# Substitutions in a minibinder against magnesium-dependent phosphatase-1

The target is magnesium-dependent phosphatase-1 from Dikarya.

Target sequence: MPKLIAFDLDYTLWDLWIDTHVTGPLHRNKNTLNEVRDRHNDVICFYKQVPDILHRIRDAGVTIAAVSRTCAPNLARQALSLLLVPPKRGDADGKVLKAESFFDEMEIYPGSKLKHFKKIHERTGIPYDEMLFFDDEHRNSEVESLGVTFCLVRNGMDLQTFEKGLAEWRSRHPVKVVEDPAGDADD

Starting binder sequence: MTEEEKKEVLEEMQIIKLILKQEFYKFLKAKGYSDKIFKALMREFREAVNDIFDEFDEKLEELQ

Here is the predicted structure of the unmutated complex.
Amino acid sequence: MPKLIAFDLDYTLWDLWIDTHVTGPLHRNKNTLNEVRDRHNDVICFYKQVPDILHRIRDAGVTIAAVSRTCAPNLARQALSLLLVPPKRGDADGKVLKAESFFDEMEIYPGSKLKHFKKIHERTGIPYDEMLFFDDEHRNSEVESLGVTFCLVRNGMDLQTFEKGLAEWRSRHPVKVVEDPAGDADD
Amino acid sequence: MTEEEKKEVLEEMQIIKLILKQEFYKFLKAKGYSDKIFKALMREFREAVNDIFDEFDEKLEELQ
Repeated sequence: MPKLIAFDLDYTLWDLWIDTHVTGPLHRNKNTLNEVRDRHNDVICFYKQVPDILHRIRDAGVTIAAVSRTCAPNLARQALSLLLVPPKRGDADGKVLKAESFFDEMEIYPGSKLKHFKKIHERTGIPYDEMLFFDDEHRNSEVESLGVTFCLVRNGMDLQTFEKGLAEWRSRHPVKVVEDPAGDADD
Repeated sequence: MTEEEKKEVLEEMQIIKLILKQEFYKFLKAKGYSDKIFKALMREFREAVNDIFDEFDEKLEELQ
């Protein structure tokens, strides 16, 4: 596992552009899971498998970041503060958490994502080569110039795309597995 | 330009960028294209708008 996994928001975690499809303010009807609505009652929700992905990363103790170029940063933050993440599949008695509680880092504002990743690096001290980034727009692959591993999302985040990104990161960092102090040297 | 003046221009540019995206969205919705065609056209437009404004942002940072 990398030390940080970052996600774009639009068409990566949810099936819309929040600066285009959405008219604020946002609201959630009571405790409805994975659903907020805008002024026109249009739905904003995570792709079906995103909750399980978020739980898996958090359970592994890996830092989660939101990295978005949206020109509606306040709406994006509001959506994350209102969305309730369902419990893991098969753990129906698990706690329901706000989406924002999963994101240890948030860089949500317009501009090149090089700036977003530089700020995350400065704030966390996490090396760029320990960062894996999922984004639906190929143009944002420019973050690889910093050493971040980029994985293109074609049809929204799902478990298959997540495993593909992890495999790509591992293929570029085989030395990290060997550096374990407990190594396989002595049983 | 002062850093405060640059900040004001950047903020206004983001408002304009938002308006462009929303107006093009309204236009496309009125045409009634399929969801796949809508997404493809909107994505092309968003990329073009972002490129133009990113280039301007770079030029603005180079001013005094």

All structures and binding outcomes here are computational predictions, not experimental measurements.

## Round 1: R to P at position 46

The binder with R to P at position 46 is predicted to be a weaker hit than the starting design. Neither version has a reliable placement on the target, so contacts cannot explain the difference. The position lies in the binder's second helix, which proline may disrupt because it lacks a backbone hydrogen bond donor. R46 stays.

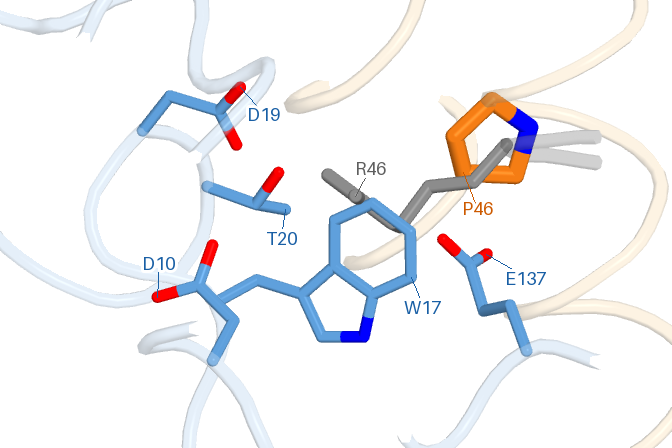
R to P at position 46, with the old side chain gray, the new one orange, and target D10, W17, D19, T20 and E137 blue. Dashes in these pictures mark polar contacts in a single prediction; a bond that most other predictions lack is treated as absent in the text.

## Round 2: E to H at position 47

The variant with E to H at position 47 is thought to be about as able to bind as the starting design, still the best so far. The substitution removes a negative charge from the second helix, but the binder docks uncertainly with either residue. E47 is retained.

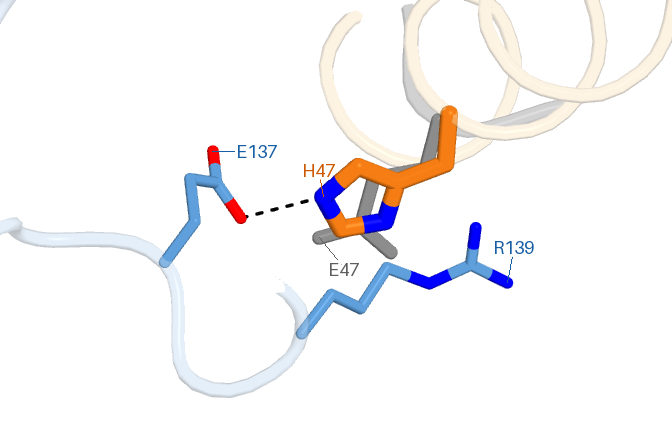
E to H at position 47, shown with target E137 and R139.

## Round 3: Y to A at position 25

Given Y to A at position 25, predicted binding stays about level. The tyrosine version has no dependable binding position, and the alanine, in the first helix, only grazes target T20. Trimming the ring brings no clear benefit in this setting, and the substitution is not kept.

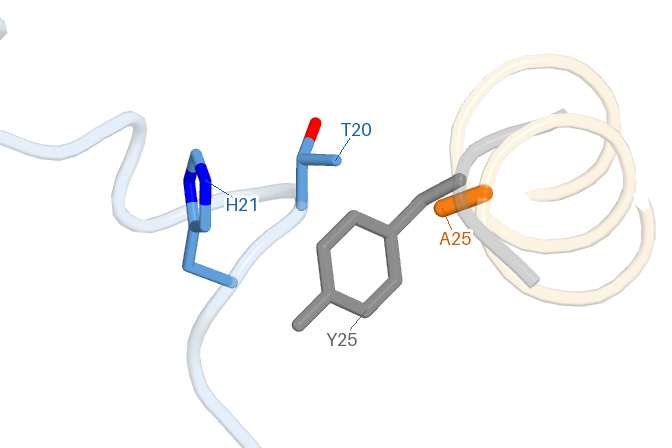
Y to A at position 25, shown with target T20 and H21.

## Round 4: R to F at position 43

When R to F at position 43 is applied, modelled binding should remain much the same. An aromatic ring replaces a positive charge on the second helix, yet the binder's placement remains unresolved, leaving no contacts to compare. The starting design continues unchanged.

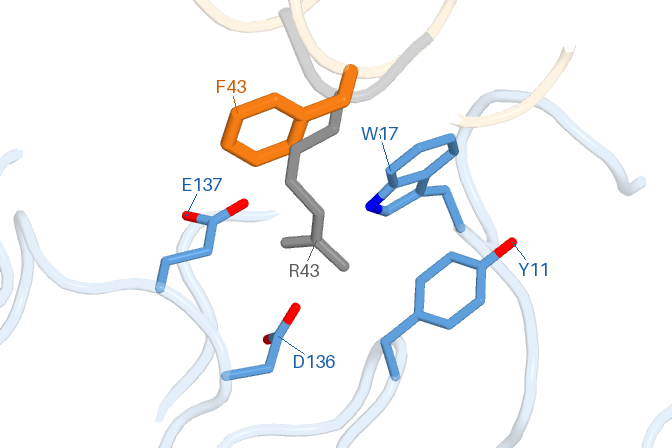
R to F at position 43, shown with target Y11, W17, D136 and E137.

## Round 5: Q to M at position 14

With Q to M at position 14, predicted affinity increases greatly. The binder previously had no settled position, but now M14, in the first helix, rests against target C71, P73 and P110.

A cysteine and prolines offer a largely nonpolar surface. Methionine is about as long as glutamine and similarly flexible, but has no polar amide to bury, so it probably supplies a hydrophobic anchor. This variant becomes the best design so far.

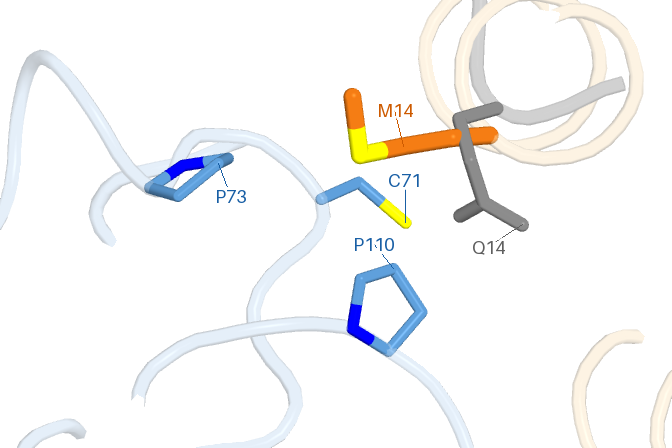
Q to M at position 14, shown with target C71, P73 and P110.

## Round 6: Y to S at position 25

I'd call Y to S at position 25 a predicted winner over the best design so far. The tyrosine lies against target T20 and H21, whereas the serine only brushes T20. Elsewhere, binder F38 gains contact with target H21, and binder L18 loses contact with target C71.

Removing the bulky ring may let the second helix settle against this target loop. Alanine gave no such gain in round 3, but that binder lacked M14, so the two rounds cannot separate small size from an effect specific to serine. S25 is carried forward with M14.

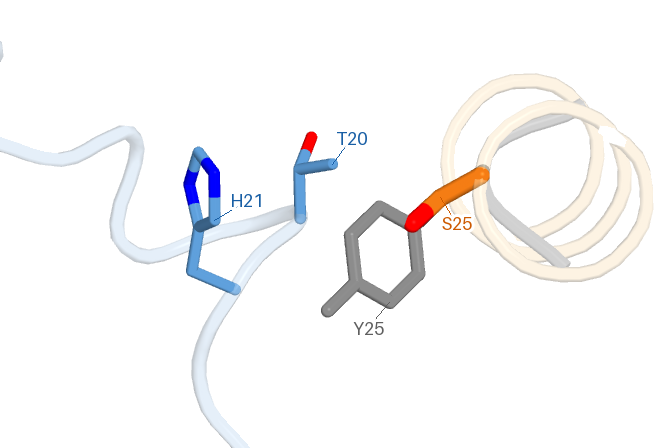
Y to S at position 25, shown with target T20 and H21.

## Round 7: K to Q at position 39

The binder with K to Q at position 39 is a weaker predicted hit than the best design so far. From the second helix, the lysine packs against target Y11 and W17, while glutamine hardly reaches either.

Lysine's long hydrocarbon stem and positive tip both suit aromatic rings, and the shorter, neutral glutamine probably covers them less well. Binder L18 regains contact with target C71, but this does not make up the loss. K39 stays.

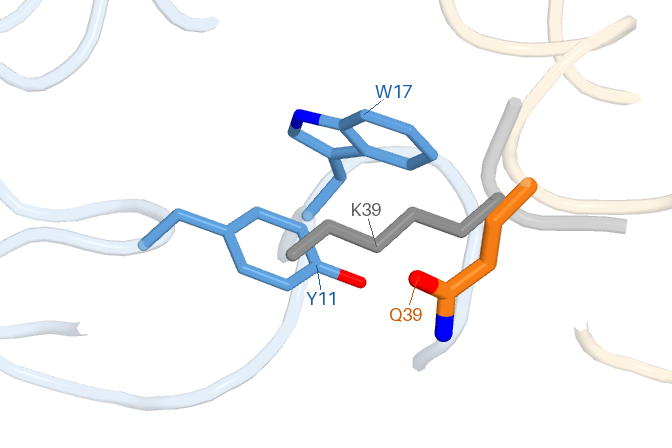
K to Q at position 39, shown with target Y11 and W17.

## Round 8: D to F at position 51

The variant with D to F at position 51 is thought to be far less able to bind. The aspartate, in the second helix, forms a salt bridge with target R139, whereas phenylalanine finds no lasting contact.

Binder E47 also loses its salt bridge to R139, along with its closeness to the like-charged target E137. The substitution thus appears to undo an acidic cluster around the arginine without adding any packing. D51 is retained.

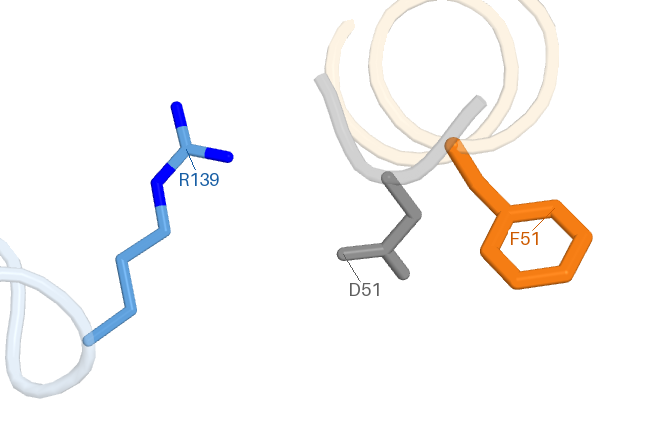
D to F at position 51, shown with target R139.

## Round 9: R to A at position 43

Given R to A at position 43, computed binding stays roughly level. The arginine packs against target W17 and forms a salt bridge with target D136. Alanine keeps contact with W17 but cannot pair with the acid.

At the same time, binder E47 no longer sits close to target E137. Relief of that repulsion may offset the lost bridge, or the bridge may simply contribute little. With no clear gain, R43 stays.

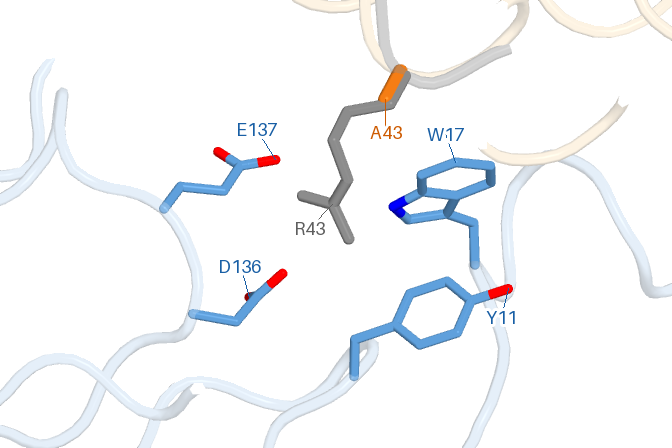
R to A at position 43, shown with target Y11, W17, D136 and E137.

## Round 10: D to F at position 57

When D to F at position 57 is applied, predicted binding weakens sharply. The aspartate, late in the second helix, makes only a glancing contact with target G111, yet with phenylalanine the binder can no longer be placed reliably.

So light a contact does not explain so large an effect. The ring may crowd the target loop, or the negative charge may matter at longer range. D57 is retained.

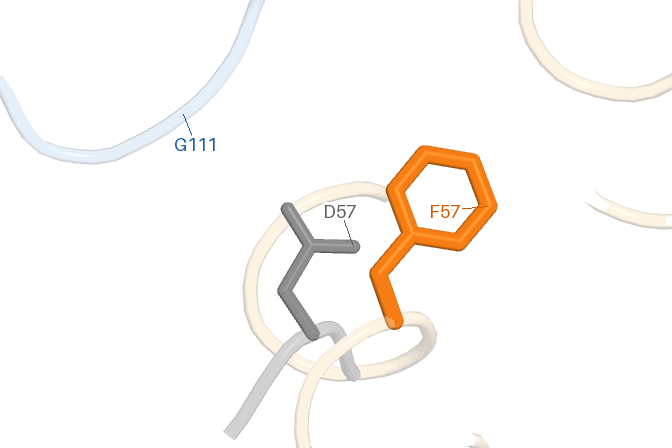
D to F at position 57, shown with target G111.

## Round 11: D to Q at position 54

With D to Q at position 54, expected affinity decreases greatly. The aspartate, in the second helix, forms salt bridges with target R69 and R139. Glutamine loses these and only skims target S112.

An amide can still form hydrogen bonds, but it cannot balance the arginines' charge. Polarity alone therefore seems insufficient here, although glutamine's extra length may also fit poorly. D54 stays.

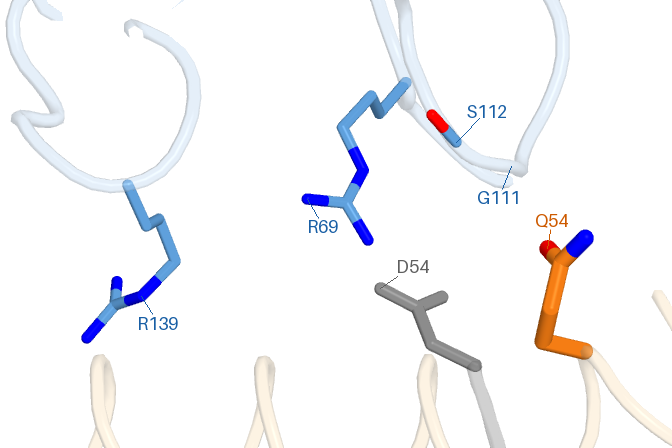
D to Q at position 54, shown with target R69, G111, S112 and R139.

## Round 12: K to R at position 17

I'd call K to R at position 17 about neutral for predicted binding. Both side chains reach from the first helix to lie against target C71 and P110, and with arginine, binder L18 also meets C71 again. Exchanging one long, positive residue for another plausibly changes little at this patch. The substitution is not adopted.

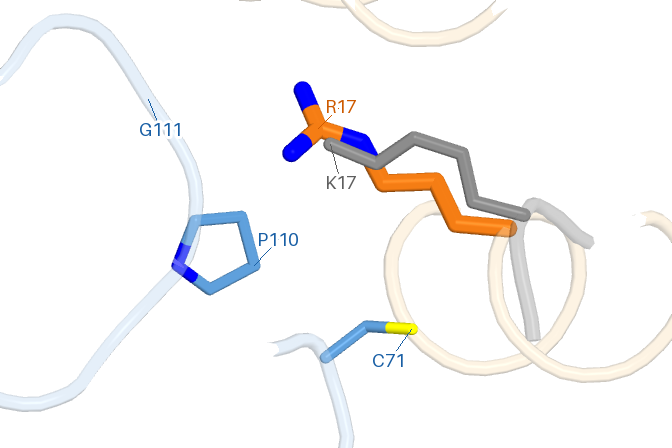
K to R at position 17, shown with target C71, P110 and G111.

## Round 13: M to F at position 14

The binder with M to F at position 14 is predicted to be a much weaker hit than the best design so far. Methionine nestles against target C71, P73 and P110, but with phenylalanine the binder's placement becomes uncertain again.

Together with round 5, this suggests that the site selects for shape as well as hydrophobicity. Glutamine is flexible but polar, phenylalanine is nonpolar but broad and rigid, and methionine is both nonpolar and pliable. M14 stays.

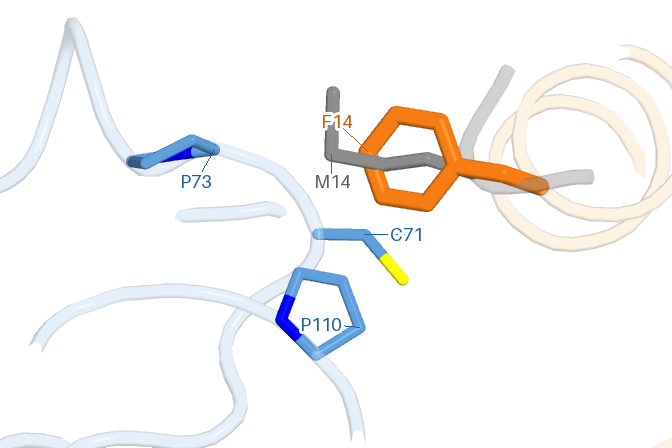
M to F at position 14, shown with target C71, P73 and P110.

## Round 14: K to Q at position 17

The variant with K to Q at position 17 is predicted to be better able to bind. The lysine touches target C71 and P110, while glutamine keeps only C71. Binder L18 also returns to C71.

That L18 contact appeared in rounds 7 and 12 without an improvement, so it is unlikely to be the whole explanation. Since lysine and arginine fare alike, a shorter, uncharged side chain may sit more comfortably beside this nonpolar patch. Q17 joins M14 and S25 in the best design so far.

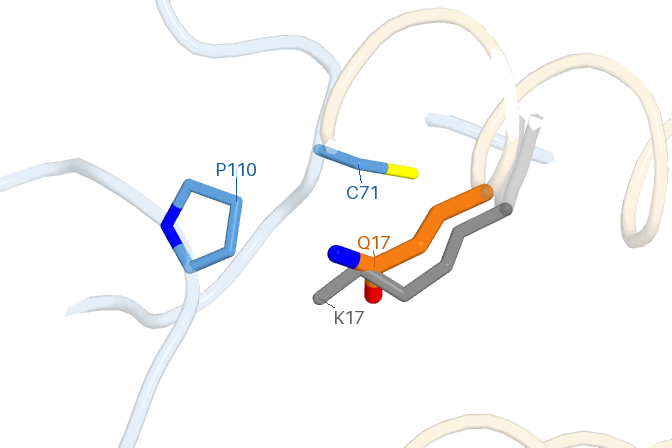
K to Q at position 17, shown with target C71 and P110.

## Round 15: R to I at position 46

Given R to I at position 46, predicted binding drops. The arginine packs against target W17, forms a salt bridge with target D19 and hydrogen bonds to target T20. Isoleucine preserves only the packing.

Farther away, binder L18 and K21 lose contact with target C71, and binder E61 loses its salt bridge to target K115. The arginine's charged tip may therefore help hold the whole binder in position. R46 is retained.

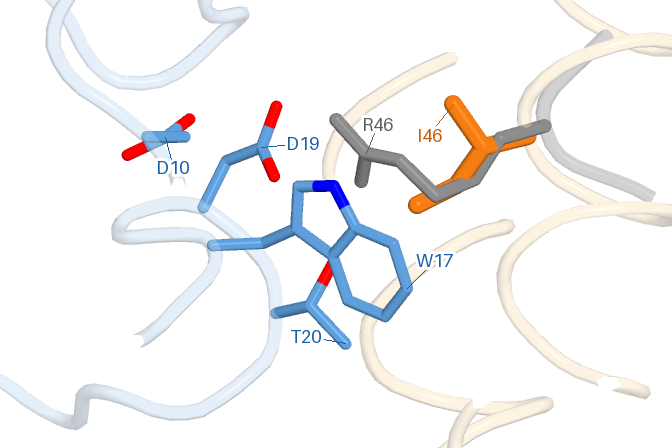
R to I at position 46, shown with target D10, W17, D19 and T20.

## What this target favors

The best design overall comes from round 14 and carries Q to M at position 14, K to Q at position 17 and Y to S at position 25. It is predicted to bind far better than the starting design, with a confidently modelled interface.

Final binder sequence: MTEEEKKEVLEEMMIIQLILKQEFSKFLKAKGYSDKIFKALMREFREAVNDIFDEFDEKLEELQ

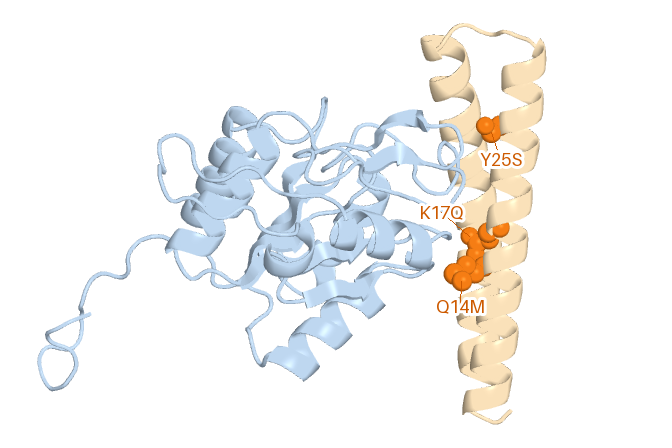
The final complex, with the target pale blue, the binder pale orange and the side chains that differ from the start as orange spheres.

On the first helix, the predictions favor a flexible hydrophobic residue at position 14, where methionine meets target C71, P73 and P110. They prefer neutral glutamine to a positive residue at position 17 and, with M14 present, serine to tyrosine at position 25. Binder L18, K21 and Q22 also contact target D19, though none is tested by substitution.

On the second helix, they favor long, positive side chains at positions 39 and 46: lysine against target Y11 and W17, and arginine reaching target W17, D19 and T20. Position 43 tolerates alanine, even though its arginine pairs with target D136 and E137 in the final model. Farther along, the preference turns acidic, with binder D51 pairing with target R139 and binder D54 with target R69 and R139. Binder E47 and E61 add salt bridges to target R139 and K115, respectively.

The predictions argue against phenylalanine at positions 14, 51 and 57, glutamine at positions 39 and 54, and proline or isoleucine at position 46. Overall, they favor a pliable nonpolar anchor on the target's cysteine and proline patch, backed by charges matched to the polar surface around it.